# Shaping a Minibinder for Ribonuclease VapC

The target is the ribonuclease VapC, a member of a family of toxins from toxin-antitoxin systems. Its binding site here is mostly helical and mixes hydrophobic side chains with charged ones.

Target sequence: MNYILDTNIITAHMENNEKVRMKLGEIAFYEEEVFISAIRCYEIKRGLLVKNATRKLDIFEGFCREIRILFLDNQEIFDKASDIWADLEQKGRHVNDADTLIAATALTQDLLVVSDDSDFLRIQDITVENWLNLEP

Starting minibinder, 73 residues: DEKKIKSNYYIRLVDKVIEIVKKTKYYTLILFRLEYIREKLKNAKNDKEFEEAKRKFLKVVRKLKEKLEEEKQ

In silico complex, binder last:
Amino acid sequence: MNYILDTNIITAHMENNEKVRMKLGEIAFYEEEVFISAIRCYEIKRGLLVKNATRKLDIFEGFCREIRILFLDNQEIFDKASDIWADLEQKGRHVNDADTLIAATALTQDLLVVSDDSDFLRIQDITVENWLNLEP
Amino acid sequence: DEKKIKSNYYIRLVDKVIEIVKKTKYYTLILFRLEYIREKLKNAKNDKEFEEAKRKFLKVVRKLKEKLEEEKQ
């Protein structure tokens, strides 16, 4: 199983969170892959630049050199995102465009979403783990 | 016993590689992977578990050597 990380998980990594560290070590041991969406890279970097958080920016850029960044670079992702959005709209539910596109990326590439945001659970067929609330 | 001696030997090698990696800030996932391997060696219950952890360690060492050679370029 391969993984796509959401913002709060990456933030926790930059703060040296032990649960995230252990999960990343386990994933690397089994030779599974860890990804980040280019959308999340943009959002995280802009926030670090605004705060002049040079140490965290160095950590973030180092981490991005070890994982693969996924871009919105094919029509299948956008077709899937359109299906997700329409399905939620018909159910009277709402998830923002960035989350919808990340979910579509995960579904089209068979990725597990790692997030503490329960909004992802509204999306059909998505698999979500929250590494910040792991029990012993 | 012989398994414990072999595991302890490899745990010491893992610790040496961890100290090398800690002196570089570029290999975060390699560090976390080595820490997990160390636990797998420590907790190995049979030859199969030991050989898997050993194989994974040697693969990490090979990848680390490749990355360090690339940085010299």

The site includes the target's His13, a stretch from Arg21 to Glu31 that carries Phe29 and Tyr30, and a patch around Glu66. All structures and outcomes here are computed, with a model's rating of the predicted interface standing in for experiment. Each mutant is built on the best design so far, the baseline, and compared with it.

## 1. Lysine 56 to glutamine

What happens when lysine 56, in the binder's third helix, becomes glutamine? The modelled interface improves, and this mutant becomes the baseline. The lysine forms a salt bridge with target Glu31 and a hydrogen bond to the backbone of target Phe29. Glutamine trades these for a hydrogen bond to Glu31 while still resting against Phe29, so a neutral amide appears sufficient here.

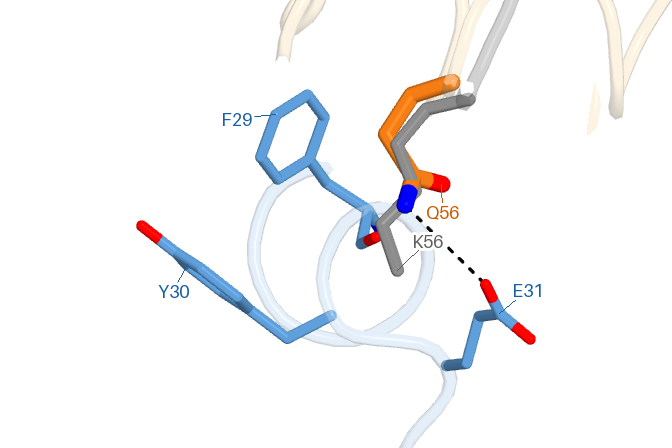
Binder lysine 56 (gray) to glutamine (orange), with target Phe29, Tyr30 and Glu31 in blue. Throughout, dashed lines are the polar contacts of just the one model drawn; the discussion ignores those that don't recur across predictions.

## 2. Arginine 33 to glutamine, glutamate 52 to methionine

What if we change arginine 33 to glutamine in the binder's second helix, and glutamate 52 to methionine in its third? The mutant scores level with the baseline, which stays. Gln33 keeps the contacts with target Ala28 and Phe29 but loses the salt bridge to Glu31, while Met52 adds contact with target Tyr30. The effects may cancel, or both may be small.

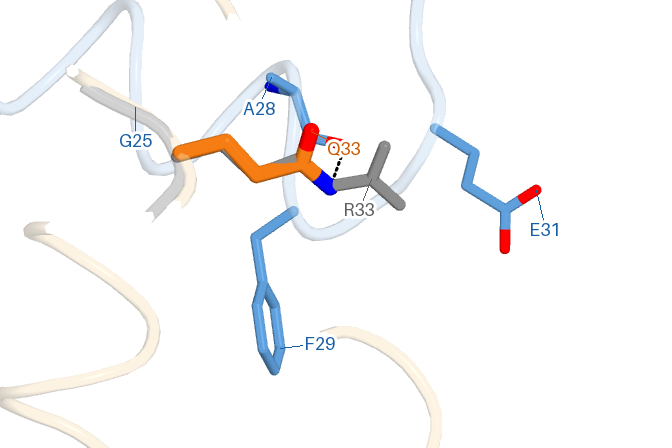
Arginine 33 to glutamine, beside target Ala28, Phe29 and Glu31.

## 3. Leucine 31 to glycine, glutamate 52 to asparagine

How does the binder take leucine 31 to glycine together with glutamate 52 to asparagine? It scores far below the baseline. Leu31 only grazes target Arg21 and Glu52 lies against target Phe29, yet the mutant cannot be placed reliably. Glycine may destabilize the second helix, although neither change is tested alone.

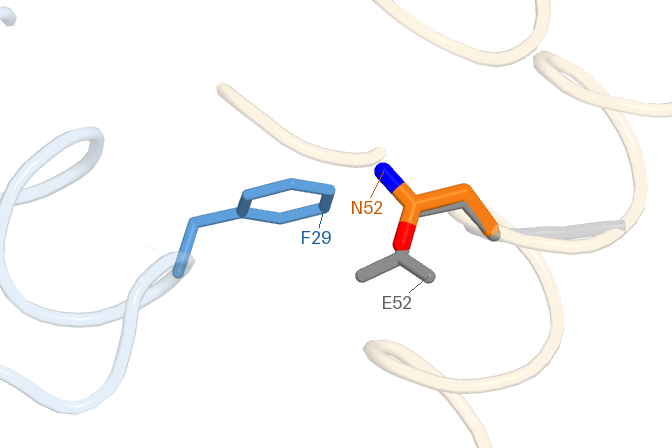
Glutamate 52 to asparagine, overlaid on the baseline pose near target Phe29.

## 4. Glutamate 35 to serine

What follows from changing glutamate 35 to serine in the binder's second helix? The modelled interface deteriorates sharply. Glutamate pairs with target Arg21, whereas the short, uncharged serine finds no lasting partner. Binder Arg33 also loses contacts with target Phe29 and Glu31, suggesting that the Arg21 salt bridge helps seat the helix.

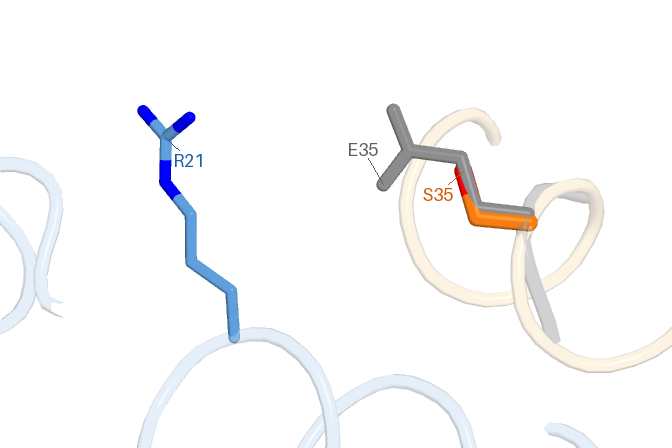
Glutamate 35 to serine, with target Arg21.

## 5. Threonine 28 to serine

What does removing a methyl group do, as in binder threonine 28 to serine? The mutant falls far below the baseline. Thr28 hydrogen-bonds to target Glu66 through both backbone and side chain, but with serine no dependable pose emerges. Since serine keeps the hydroxyl, threonine's branched shape may be what holds those bonds in position.

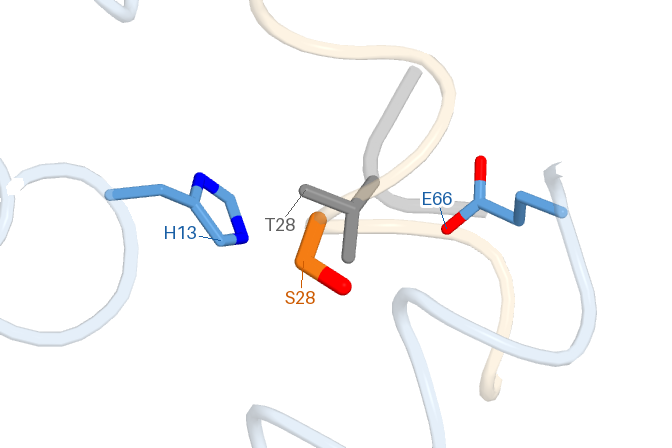
Threonine 28 to serine, overlaid on the baseline pose with target His13 and Glu66.

## 6. Phenylalanine 32 to asparagine

And phenylalanine 32 to asparagine, one turn along the binder's helix? This scores far below the baseline. The ring nestles against target His13, Arg21 and Leu24, and without it the binder's placement is uncertain. A small polar amide probably cannot cover that surface.

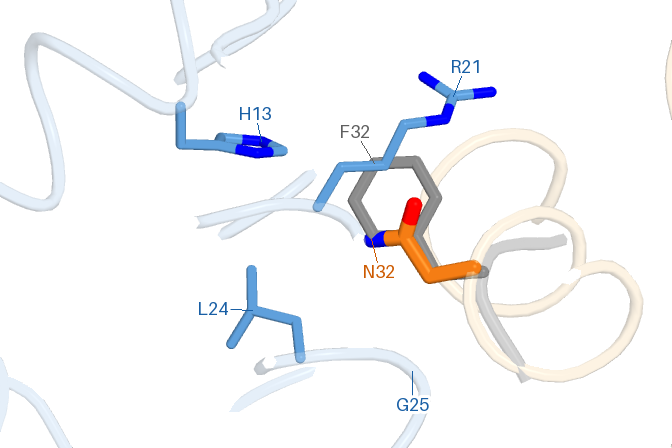
Phenylalanine 32 to asparagine, overlaid on the baseline pose among target His13, Arg21 and Leu24.

## 7. Alanine 53 to serine

Where does alanine 53 to serine, in the binder's third helix, leave us? The modelled interface is essentially unchanged, and alanine stays. Both side chains merely brush target Phe29, so the added hydroxyl seems to have little to act on.

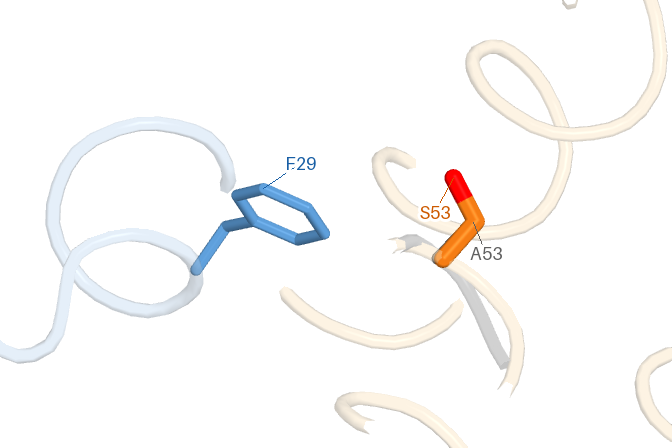
Alanine 53 to serine, near target Phe29.

## 8. Tyrosine 26 to glycine

What comes of changing tyrosine 26 to glycine, in the loop before the binder's second helix? The mutant scores above the baseline and replaces it. Tyrosine leans on target Arg65, while glycine only skims Glu66, and binder Glu52 loses its contact with target Phe29. These losses do not explain the gain, though a more flexible loop might let the helix settle better.

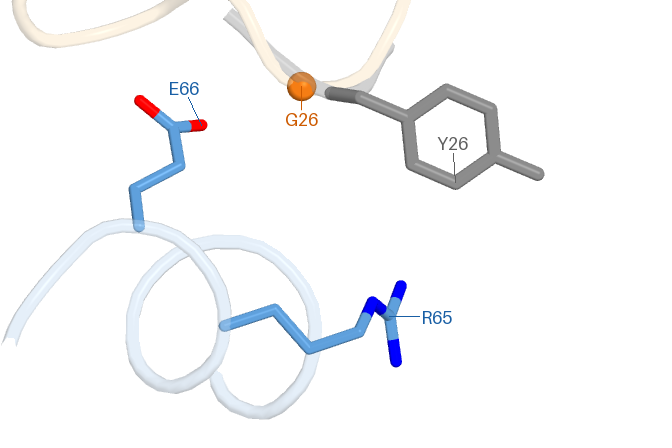
Tyrosine 26 to glycine, with target Arg65 and Glu66.

## 9. Tyrosine 36 to methionine

How does tyrosine 36 to methionine fare in the binder's second helix? The modelled interface deteriorates greatly. Tyrosine lies across target Gly25, Glu26 and Phe29, whereas the methionine mutant has no trustworthy pose. Lacking a side chain, Gly25 leaves an open patch that may suit a flat ring better than a flexible chain.

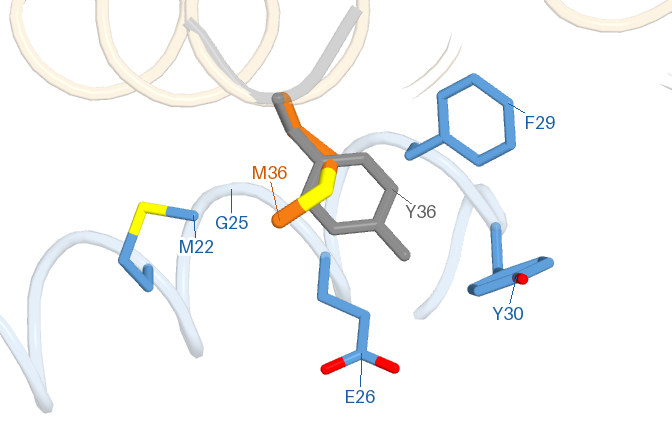
Tyrosine 36 to methionine, with target Gly25, Glu26 and Phe29.

## 10. Tyrosine 36 to leucine

What about a branched side chain, with binder tyrosine 36 to leucine? It too scores far below the baseline. Leucine reaches target Glu26 and Phe29 but misses Gly25, suggesting that hydrophobicity without the ring's shape is insufficient.

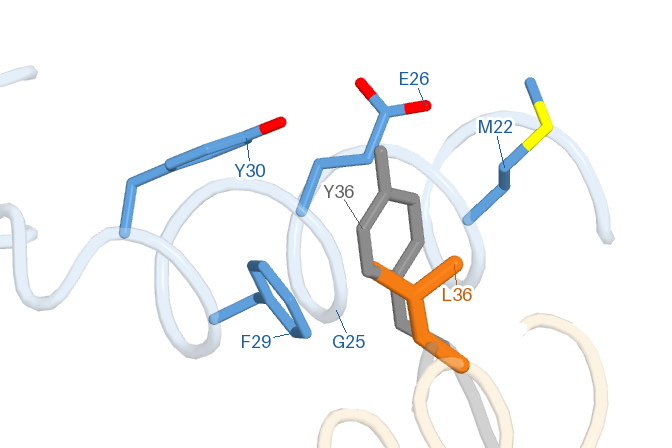
Tyrosine 36 to leucine, beside target Gly25, Glu26 and Phe29.

## 11. Tyrosine 36 to histidine

And if binder tyrosine 36 becomes histidine? The modelled interface again deteriorates steeply. Histidine touches the same target residues, Gly25, Glu26 and Phe29, so the contacts alone give no explanation. Its smaller, more polar ring may be costlier to bury.

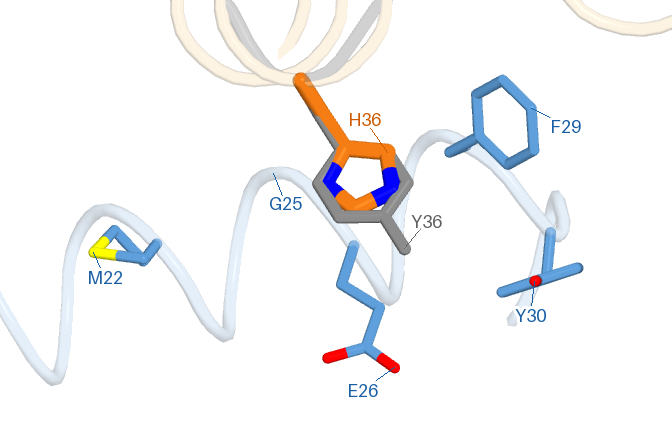
Tyrosine 36 to histidine, near target Gly25, Glu26 and Phe29.

## 12. Glycine 26 to serine, lysine 59 to arginine

What results from glycine 26 to serine in the binder's loop, plus lysine 59 to arginine in its third helix? The pair scores below the baseline. Serine, like glycine, hardly meets target Glu66. Arginine keeps the salt bridge to target Glu31 but loses lysine's close packing against it. Either that loss or a stiffer loop could be responsible.

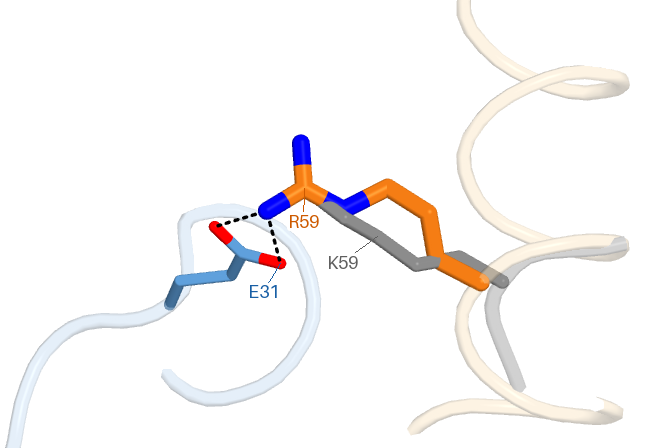
Lysine 59 to arginine, with target Glu31.

## 13. Tyrosine 36 to phenylalanine

How does the binder respond to tyrosine 36 to phenylalanine? The modelled interface holds steady, and the baseline keeps tyrosine. Phenylalanine still covers target Gly25, Glu26 and Phe29, and binder Glu52 regains contact with Phe29. The six-membered ring seems to matter much more than its hydroxyl.

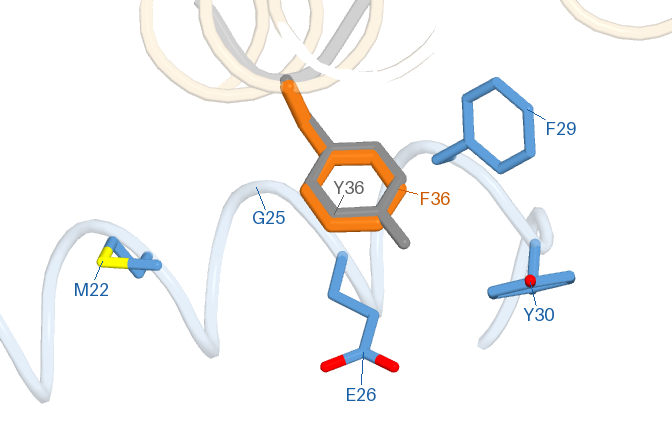
Tyrosine 36 to phenylalanine, alongside target Gly25, Glu26 and Phe29.

## 14. Tyrosine 36 to arginine

What does a positive charge do here, with binder tyrosine 36 to arginine? The mutant lands far below the baseline, with no reliable placement. Arginine could in principle pair with target Glu26, but it apparently cannot replace a ring lying over Gly25 and Phe29.

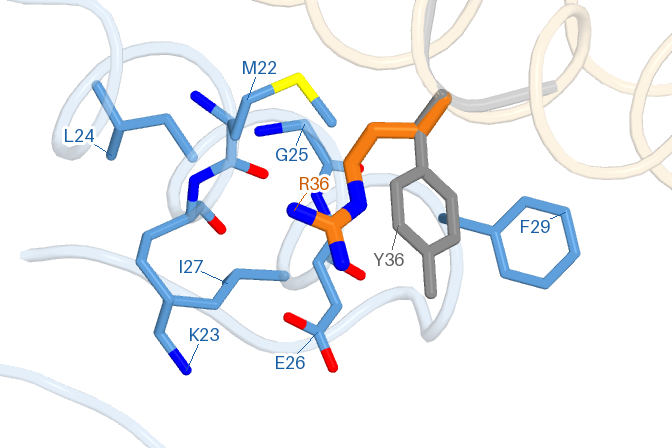
Tyrosine 36 to arginine, overlaid on the baseline pose with target Gly25, Glu26 and Phe29.

## 15. Phenylalanine 32 to glutamine

What should we expect from binder phenylalanine 32 to glutamine? The modelled interface deteriorates severely. Glutamine stays against target Arg21 and Leu24 and hydrogen-bonds to His13, while binder Arg33 loses its salt bridge to target Glu31. The new hydrogen bond seems a poor exchange for aromatic packing.

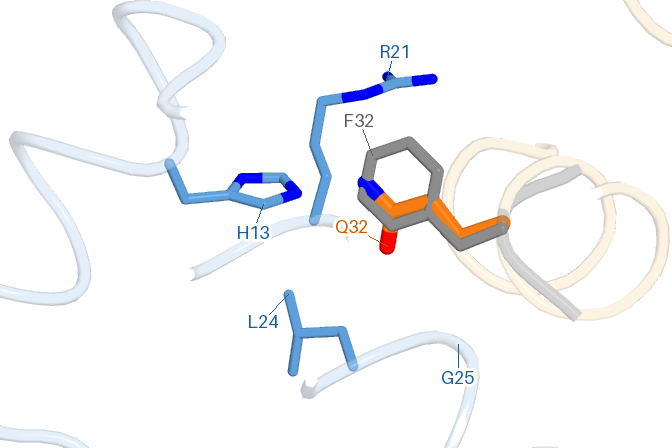
Phenylalanine 32 to glutamine, among target His13, Arg21 and Leu24.

## 16. Leucine 29 to tryptophan

What happens with leucine 29 to tryptophan, early in the binder's second helix? The mutant scores far below the baseline. Leu29 hydrogen-bonds through its own backbone to target Glu66. Tryptophan instead bonds to that residue's backbone and presses against target Leu24, Val34 and Glu66. It touches more, but its bulk may shift the helix out of position.

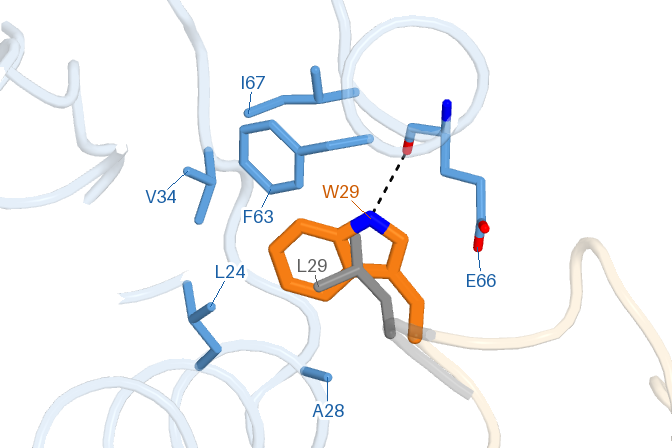
Leucine 29 to tryptophan, with target Leu24, Val34 and Glu66.

## 17. Phenylalanine 32 to asparagine, lysine 40 to leucine

What if phenylalanine 32 to asparagine comes with lysine 40 to leucine, farther along the same binder helix? The modelled interface deteriorates. Asn32 retains only target Leu24, Leu40 meets target Phe29 as lysine does, and binder Lys59 loses its packing against target Glu31. The drop is milder than in mutant 6, but the baseline differs, so leucine cannot take the credit.

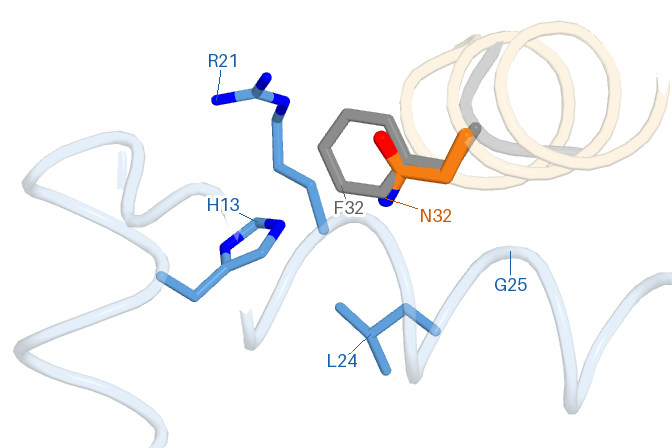
Phenylalanine 32 to asparagine, beside target His13, Arg21 and Leu24.

## 18. Phenylalanine 32 to leucine, glutamate 35 to leucine

How does the binder do with phenylalanine 32 to leucine and glutamate 35 to leucine? It scores below the baseline. Leu32 keeps target Arg21 and Leu24 but misses His13, and Leu35 offers Arg21 a glancing touch in place of a salt bridge. Binder Lys59 also stops packing against target Glu31. Either change could account for the decline.

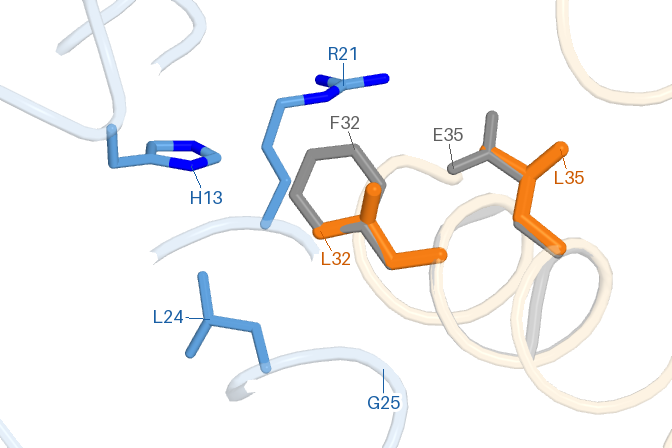
Phenylalanine 32 and glutamate 35 to leucine, with target His13, Arg21 and Leu24.

## 19. Arginine 33 to lysine, isoleucine 37 to threonine

What of arginine 33 to lysine with isoleucine 37 to threonine, both in the binder's second helix? The modelled interface improves, and both changes are kept. Lys33 preserves the hydrogen bond to target Ala28's backbone and the packing against Ala28 and Phe29, but drops the Glu31 salt bridge. Thr37 still meets target Phe29. Elsewhere, binder Tyr36 and Lys40 now reach target Tyr30, and binder Glu52 returns to Phe29. The helix may sit more snugly, though neither change is isolated.

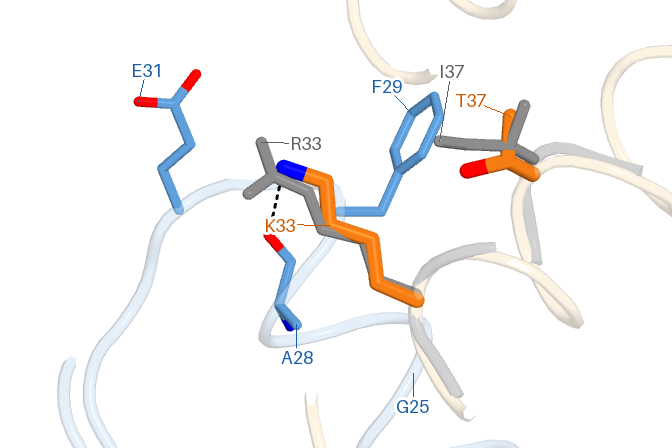
Arginine 33 to lysine and isoleucine 37 to threonine, near target Ala28, Phe29 and Glu31.

## What the target asks of a binder

The best design carries lysine 56 to glutamine, tyrosine 26 to glycine, arginine 33 to lysine and isoleucine 37 to threonine. It scores far above the starting design, and its interface is predicted with confidence.

Final sequence: DEKKIKSNYYIRLVDKVIEIVKKTKGYTLILFKLEYTREKLKNAKNDKEFEEAKRQFLKVVRKLKEKLEEEKQ

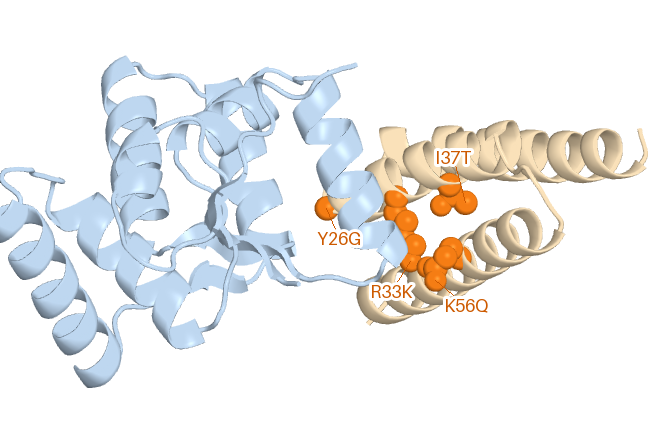
The final complex, with the target pale blue, the binder pale orange and side chains that differ from the start as orange spheres.

The predictions favor an interface carried by the binder's second helix. They call for threonine at 28 to hydrogen-bond with target Glu66, phenylalanine at 32 against target His13, Arg21 and Leu24, and glutamate at 35 opposite Arg21. At binder position 36 they favor tyrosine or phenylalanine, lying over target Gly25, Glu26 and Phe29.

Around target Phe29, polar side chains that can also pack do well in the models: binder Lys33, Thr37, Lys40, Glu52 and Gln56. Target Glu31 appears adequately served by binder Gln56 and Lys59, without further salt bridges, and glycine is preferred to tyrosine at binder loop position 26.

The predictions argue against trimming the binder's Thr28 or Glu35, placing tryptophan at 29, or giving up the six-membered rings at 32 and 36, even when the substitute touches the same target residues.